Interviewer: The target is a bacterial cytoplasmic protein: MPNTADKQTSPQQELIDAINQIMPFGKYQGRRLLELPEPYLVWFHKEGFPNNKLGRQLALIYEVKLNGLEGMLKPLLKRKAPK

The starting antibody Fv, numbered sequentially along its heavy chain (HC) and its light chain (LC), is: VH: QVQLVQSGAEVKKPGSSVKVSCKASGYTSLFSLISWVRQAPGQGLEYLGYINFGNGETNYNEKFKGRVTITADKSTSTAYMELSSLRSEDTAVYYCARSLFILGKIVIFTVWGQGTMVTVSS VL: DVVMTQSPLSLPVTLGQPASISCRSSQSLVSSDGDTWLNWFQQRPGQSPRRLIYKVSNRSSGVPDRFSGSGSGTDFTLKISRVEAEDVGVYYCMQNLQLPLTFGQGTKLEIK

Predicted complex (target, then binder):
Amino acid sequence: MPNTADKQTSPQQELIDAINQIMPFGKYQGRRLLELPEPYLVWFHKEGFPNNKLGRQLALIYEVKLNGLEGMLKPLLKRKAPK
Amino acid sequence: QVQLVQSGAEVKKPGSSVKVSCKASGYTSLFSLISWVRQAPGQGLEYLGYINFGNGETNYNEKFKGRVTITADKSTSTAYMELSSLRSEDTAVYYCARSLFILGKIVIFTVWGQGTMVTVSS
Amino acid sequence: DVVMTQSPLSLPVTLGQPASISCRSSQSLVSSDGDTWLNWFQQRPGQSPRRLIYKVSNRSSGVPDRFSGSGSGTDFTLKISRVEAEDVGVYYCMQNLQLPLTFGQGTKLEIK
Repeated sequence: MPNTADKQTSPQQELIDAINQIMPFGKYQGRRLLELPEPYLVWFHKEGFPNNKLGRQLALIYEVKLNGLEGMLKPLLKRKAPK
Repeated sequence: QVQLVQSGAEVKKPGSSVKVSCKASGYTSLFSLISWVRQAPGQGLEYLGYINFGNGETNYNEKFKGRVTITADKSTSTAYMELSSLRSEDTAVYYCARSLFILGKIVIFTVWGQGTMVTVSS
Repeated sequence: DVVMTQSPLSLPVTLGQPASISCRSSQSLVSSDGDTWLNWFQQRPGQSPRRLIYKVSNRSSGVPDRFSGSGSGTDFTLKISRVEAEDVGVYYCMQNLQLPLTFGQGTKLEIK
């Protein structure tokens, strides 16, 4: 059973969370990770993704883009104007 | 960054079984499938089946139904393929390959193991 | 099962010249969302296969731009604009629209 303090995330929910995660720093701060340009993700891959949850999310988005999955996932983007 | 390392070559007699391992290293996501493909000497590539590390779901090519069993050990990031009732026609190099499984779709082999030669002879 | 048929099965080419490999599927490879699920793999002598092209025309990372893919529906082509010595090997088309995953018979590219 899920721990409310350490809630475990299903693979599908991890995917939805990753594509909707807001980039918290850098040139594209404020964009959803799925909306980051592919060259930027290629650069991250080359330099090494951060060793944290954001880094794992970026690595997933990198694989998504390099394998042509972006269009398949766009319908799952949450449309929220203001934060 | 992901690598797949397979167990060593095997020589088997007809009627026996072989179990080939495929250890994944580096980043292994919950979206990873390990697929198995074989190649008889001088022949093309043939799909055997896959296992989904995320949920344990398997798929088997019907041609091999009843003879192929694919399993996984998440704690060691290792997949196994077992082929039973071996015949000389099963002599081949057996490859594991990583695919992604996202929203019910299998996305292309991204990384391949080095291959495991299985020779079936009397 | 989707049958994938390649031609030619043997392709001797002079260095620096173009090469073209055809692949035909027994059924359309177009999914309901409009994507086409056709891939090309290269297997150099003594090596594992590696992916060259996915979704008909998209080059995998690290694949030189002399490789290109085209086609639609059931008919697909891999082209090499100028063959280099390192291009020797066997080329496979593969569909991943439906299970079982199926490959073409392979095209052996040789330098003559």

All structures and binding effects here are computed predictions rather than measurements.

Does HC L30Y tend to improve or spoil binding?

Designer: It is predicted to do neither, so the starting design remains our template, the best design so far. In CDR-H1, the leucine rests against target P11. With tyrosine the pose shifts and the side chain meets target E14 instead, apparently an even trade.

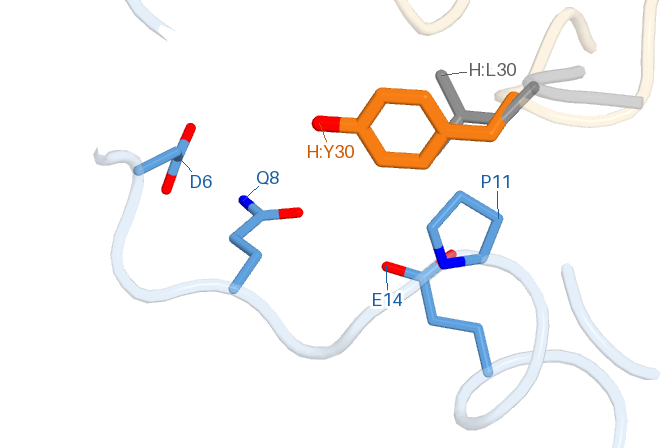
HC L30Y near target P11 and E14, with the old side chain gray, the new one orange and target residues blue. In every panel, a dashed line is a polar contact in that particular model; the text counts only contacts that most of the models share.

Interviewer: Tell me what HC L103Y does to affinity.

Designer: Predicted affinity is about unchanged, and the template stays. This CDR-H3 leucine nestles among target L15, M72, L73 and L76, a hydrophobic patch formed by helices. Tyrosine touches target Q12 and L76 in a shifted pose, while HC L30 reaches target E14, which may partly compensate.

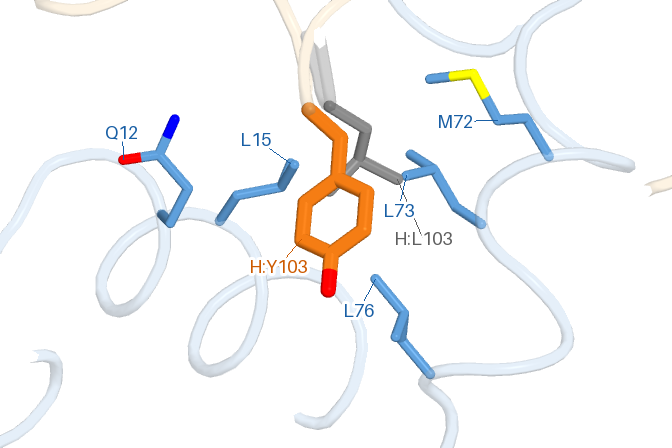
HC L103Y with target Q12, L15, M72, L73 and L76.

Interviewer: Were the binder to carry LC Y54V, how would it fare?

Designer: Likely on par with the template, which we keep. The framework tyrosine lies against target N67, whereas valine only grazes it as the pose shifts. The ring seems dispensable in this setting.

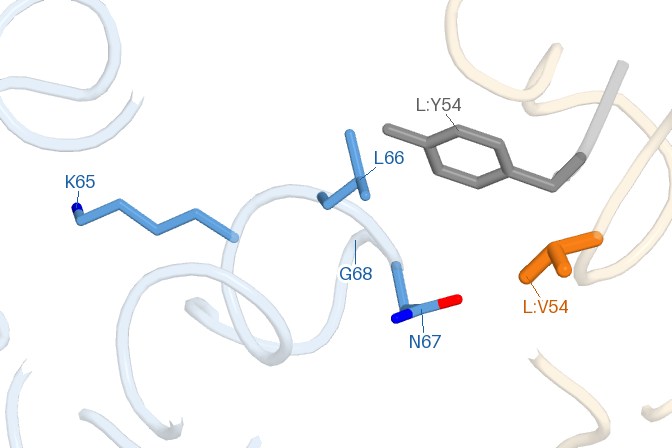
LC Y54V beside target K65, L66, N67 and G68.

Interviewer: Would HC L100N hurt the binder's grip?

Designer: Yes, it is expected to weaken binding, so leucine stays. That CDR-H3 leucine leans on target E63. The asparagine variant cannot be placed reliably, so its contacts offer no explanation.

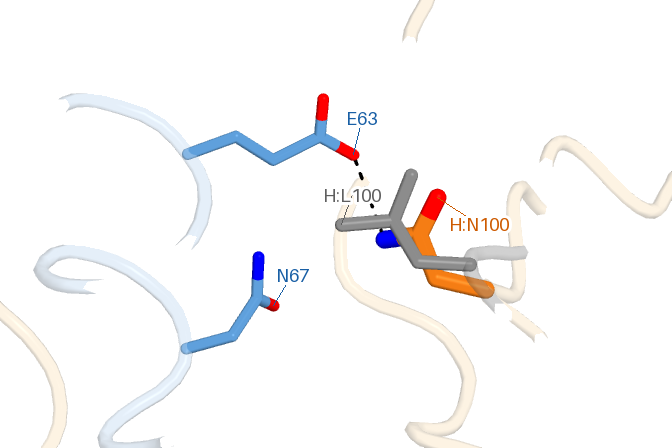
HC L100N with target E63 and N67.

Interviewer: Does HC L30R raise, lower or preserve binding?

Designer: It raises predicted binding and becomes the template. Arginine keeps leucine's contact with target P11, adds a hydrogen bond to the backbone of target T9, and lies along target E14, forming a salt bridge. The pose shifts and HC I102 leaves target M72, but the new polar contacts probably outweigh that.

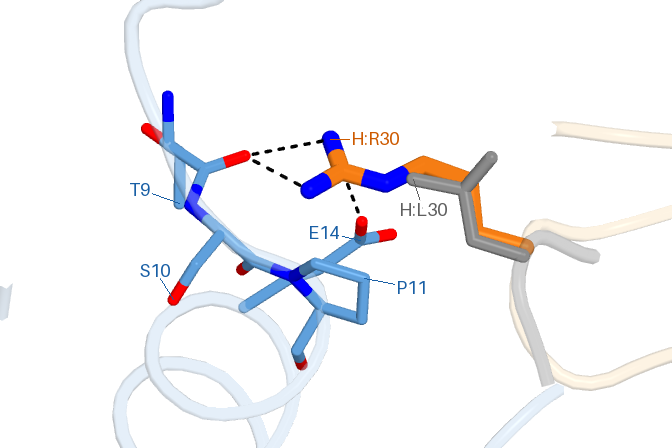
HC L30R with target T9, S10, P11 and E14.

Interviewer: Is HC I106M likely to improve binding or spoil it?

Designer: It spoils it in the prediction, and is dropped. Isoleucine in this CDR-H3 position touches target M72, while methionine finds no lasting partner. Other contacts rearrange: HC K105 picks up target M72, for instance, but HC L103 loses target L73 and LC K55 loses its hydrogen bond to target G68. The stiffer, branched isoleucine may hold the loop better.

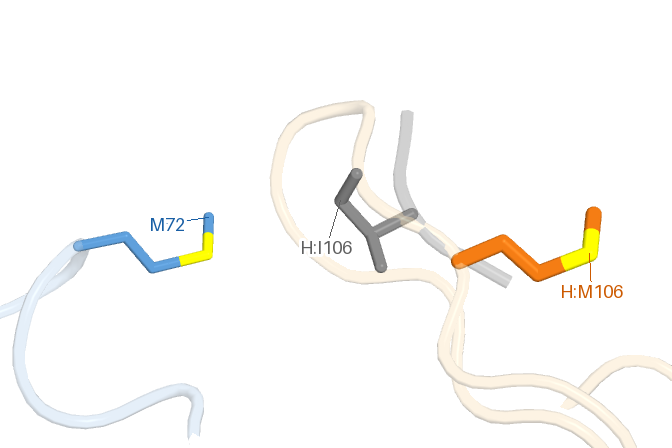
HC I106M with target M72.

Interviewer: What does HC F31M do to affinity?

Designer: It lowers modelled affinity, so phenylalanine stays. Both side chains reach from CDR-H1 to target P11, E14, L15 and L60, and CDR-H3 even gains contacts, so the contacts alone don't explain it. Perhaps a rigid ring fills this site better than a flexible chain.

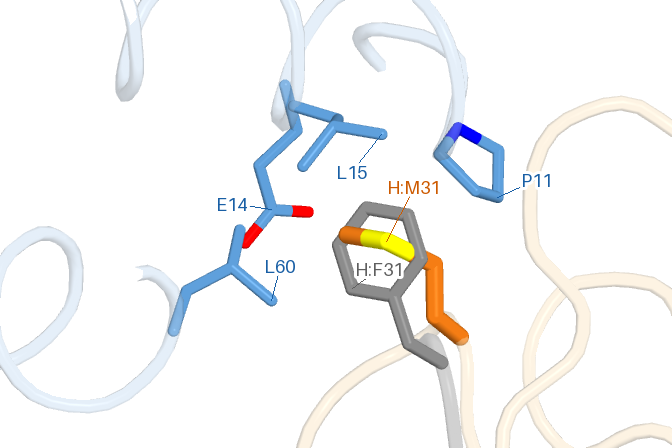
HC F31M among target P11, E14, L15 and L60.

Interviewer: How would a binder with HC I108S compare with the template?

Designer: It is predicted to do better, and the mutation is carried forward. Isoleucine presses against target N67 and L69, while serine makes a hydrogen bond to N67 through its own backbone. Nearby, HC V107 settles onto both those residues and HC K105 onto target M72, though LC Y54 loses target G68. A smaller side chain may let CDR-H3 seat more closely.

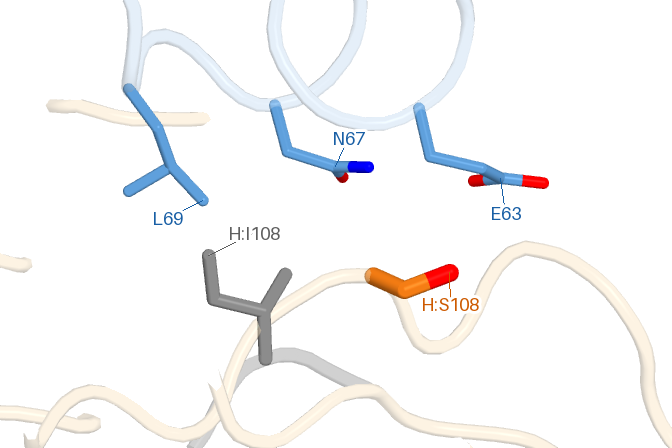
HC I108S with target E63, N67 and L69.

Interviewer: Would HC F109L loosen the grip?

Designer: Yes, predicted binding is far weaker, and the template stands. Neither residue has a stable contact with the target, yet neighbouring HC S108 loses its backbone hydrogen bond to target N67, while LC Y54 regains target G68. I infer that the phenylalanine supports the shape of CDR-H3.

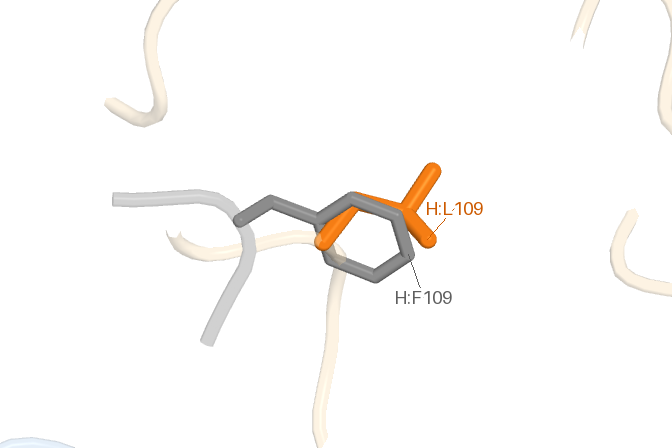
HC F109L, with no target residue near enough to draw.

Interviewer: Say whether HC F31R raises, lowers or preserves binding.

Designer: It lowers computed binding, so we keep phenylalanine. Arginine still touches target P11 and L60, and adds a hydrogen bond to the P11 backbone and a salt bridge with target E14. But it gives up the ring's packing against target E14 and L15. Hydrophobic fit seems to matter more here than charge pairing.

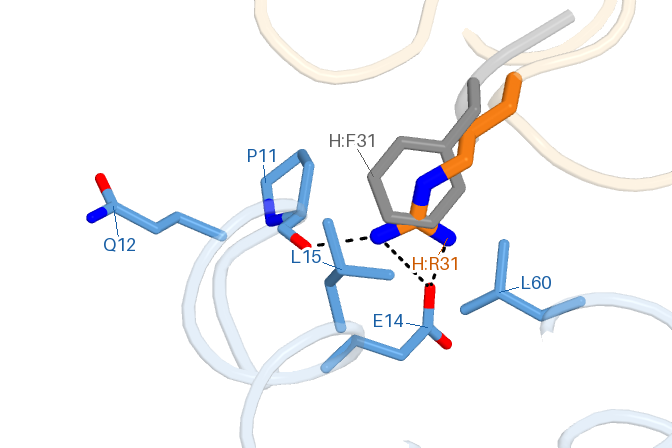
HC F31R with target P11, Q12, E14, L15 and L60.

Interviewer: Does HC S32H tend to help or harm binding?

Designer: It is predicted to help, and joins the template. The CDR-H1 serine has no persistent target contact. Histidine is long enough to lie against target E63 and hydrogen-bond to it, which plausibly accounts for the gain.

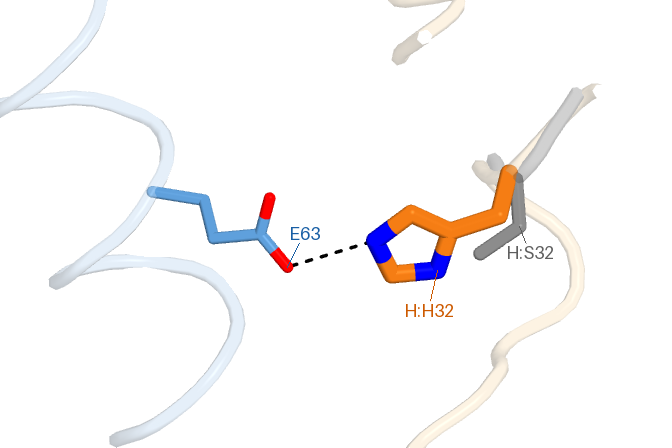
HC S32H with target E63.

Interviewer: This round combines HC R30L, F31N and H32S with LC S60A. What happens to affinity?

Designer: Predicted affinity falls sharply, and none is kept. HC L30 touches target E14, R56, Q57 and L60 but lacks arginine's salt bridge and hydrogen bond. HC N31 retains only target P11, and HC S32 lets go of target E63. LC position 60 makes no steady contact either way. Some CDR-H3 and LC contacts disappear too. The CDR-H1 losses are the likely cause, though no single mutation can be blamed.

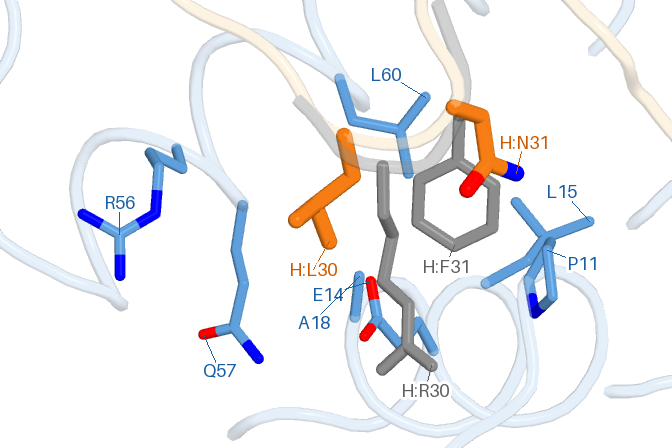
HC R30L and F31N near target P11, E14, L15, R56, Q57 and L60, with the old binder overlaid on the new pose.

Interviewer: If the binder carried HC N55D, how would it fare?

Designer: Level with the template in the prediction, so asparagine stays. Neither side chain engages the target from this CDR-H2 position, which may be why the added charge matters little.

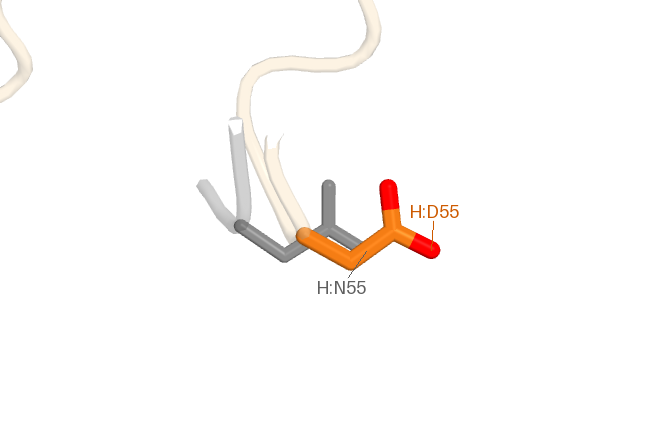
HC N55D, with no target residue within drawing range.

Interviewer: Would HC Y27N, F53P, G54S and K105R together hurt the grip?

Designer: No, they are expected to improve it, and all enter the template. HC Y27 in CDR-H1 touches target A59, a contact asparagine lacks. HC positions 53 and 54 in CDR-H2 have no regular target partner before or after, and HC R105 rests on target M72 as lysine does. These contacts don't explain the gain, and the credit belongs to the set.

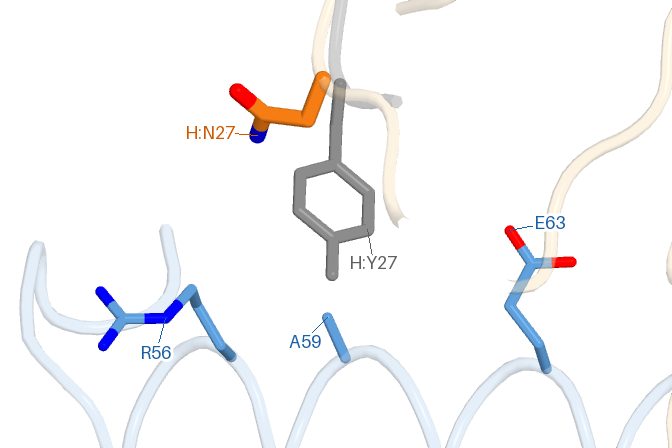
HC Y27N with target R56, A59 and E63.

Interviewer: Do HC R30S, N52L and V107T with LC D35T raise, lower or preserve binding?

Designer: They lower predicted binding greatly, and the template is unchanged. HC S30 hydrogen-bonds to target E14 but forfeits the salt bridge and the contacts with target T9 and P11. HC T107 keeps valine's packing on target N67 and L69 and adds a hydrogen bond to N67. The other mutated positions stay out of steady contact, and HC L103 loses target Q12. Losing the arginine is a plausible cause, but it isn't isolated.

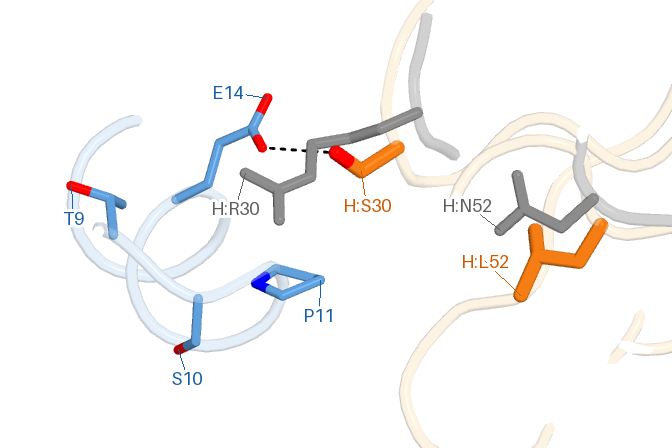
HC R30S and N52L with target T9, S10, P11 and E14.

Interviewer: Does HC S108Y tend to improve or spoil binding?

Designer: It spoils modelled binding badly, so serine stays. In this template serine only brushes target N67, and tyrosine makes no lasting contact. HC L100 gains target N67, but LC R51 loses its hydrogen bond to the backbone of target L66. Since serine also beats isoleucine, this position probably has little room for bulk.

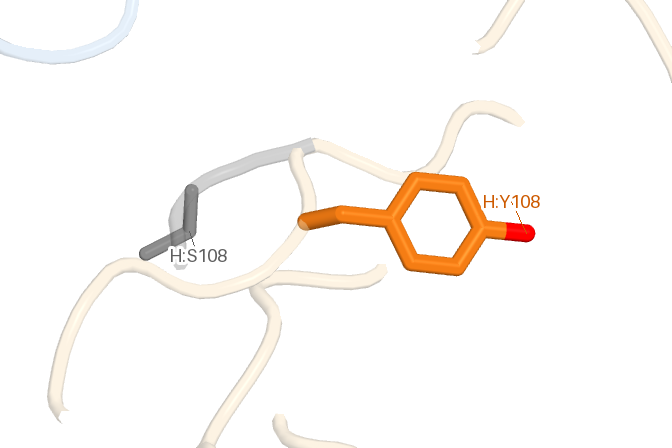
HC S108Y, with the old binder overlaid on the new pose and no target residue near enough to draw.

Interviewer: Tell me what HC R30M, L103Y and V107S with LC Y54D do to affinity.

Designer: They cut predicted affinity steeply and are set aside. HC M30 touches target P11 and E14 without arginine's polar bonds. HC Y103 keeps leucine's partners and adds target L76. HC S107 merely skims target N67 and L69, where valine sits snugly, and LC D54 trades tyrosine's packing on target N67 and G68 for glancing contact with target L66 and N67. Several losses may be adding up.

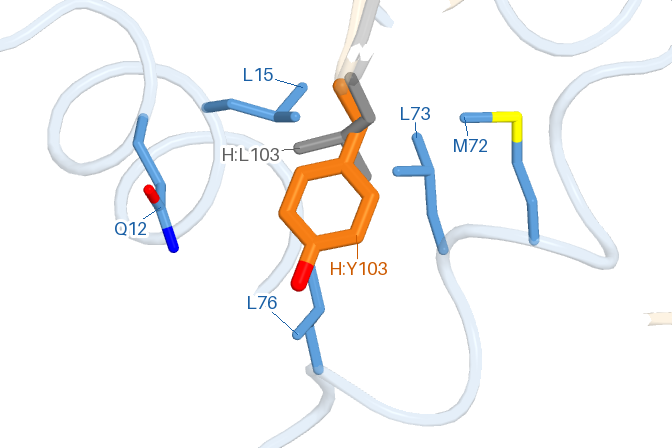
HC L103Y among target Q12, L15, M72, L73 and L76.

Interviewer: Were it to carry HC R30Q and F31L with LC Y54R and K55N, how would the binder fare?

Designer: Worse, by prediction, so the template holds. HC Q30 hydrogen-bonds to target T9 and E14 but cannot form the salt bridge, and HC L31 loses target E14. LC R54 keeps target N67 and bonds to the backbone of target L66, but both it and LC N55 lose target G68. Elsewhere, HC S108 gains target E63 and LC W37 target M72, while HC L103 and V107 shed packing. The individual effects can't be separated.

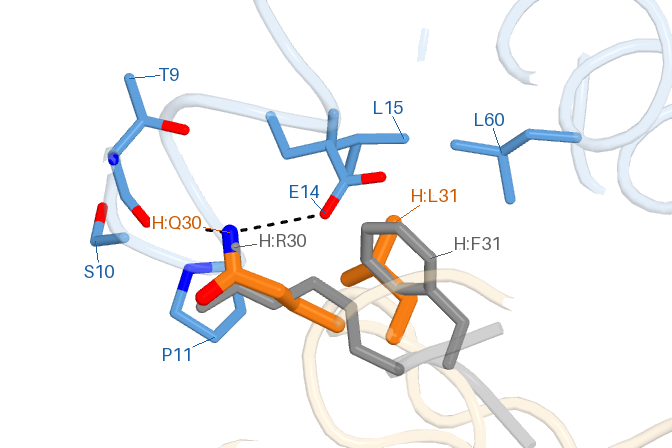
HC R30Q and F31L with target T9, P11, E14, L15 and L60.

Interviewer: Which design comes out best overall?

Designer: The one carrying HC Y27N, L30R, S32H, F53P, G54S, K105R and I108S, with LC unchanged. It is predicted to bind far better than the start, with a confidently modelled interface: VH: QVQLVQSGAEVKKPGSSVKVSCKASGNTSRFHLISWVRQAPGQGLEYLGYINPSNGETNYNEKFKGRVTITADKSTSTAYMELSSLRSEDTAVYYCARSLFILGRIVSFTVWGQGTMVTVSS VL: DVVMTQSPLSLPVTLGQPASISCRSSQSLVSSDGDTWLNWFQQRPGQSPRRLIYKVSNRSSGVPDRFSGSGSGTDFTLKISRVEAEDVGVYYCMQNLQLPLTFGQGTKLEIK

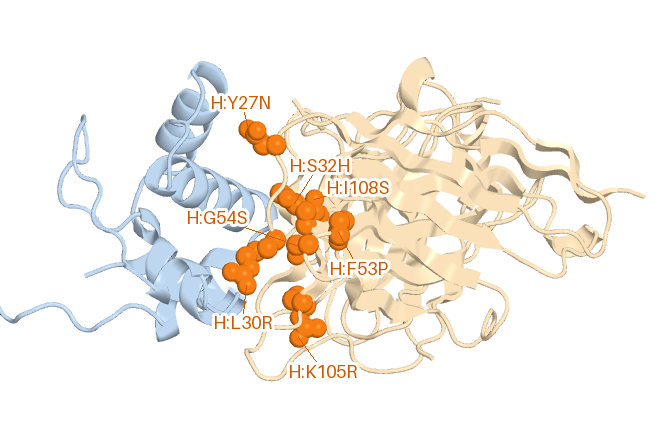
The final complex, with the target pale blue, the binder pale orange and side chains that differ from the start as orange spheres.

Interviewer: So what does this target want from a binder?

Designer: In CDR-H1, the predictions favor a long, positive side chain at HC 30, where arginine pairs with target E14 and reaches the T9 backbone. At HC 31 they prefer phenylalanine to methionine or arginine, against target P11, E14, L15 and L60. Around target E63 they favor a hydrogen bond from HC H32 and packing from HC L100, alongside a salt bridge from HC R98.

The target's hydrophobic patch of L15, L69, M72 and L73 is covered by nonpolar HC I102, L103 and V107, helped by HC R105 and LC W37. LC R51 and K55 supply hydrogen bonds along target L66 to G68, beside the more tolerant LC Y54.

The predictions also favor a small residue at HC 108, and keeping HC I106 and F109, which may shape the loop. They argue against asparagine at HC 100, bulk at HC 108, and trading the ring at HC 31 for a charge.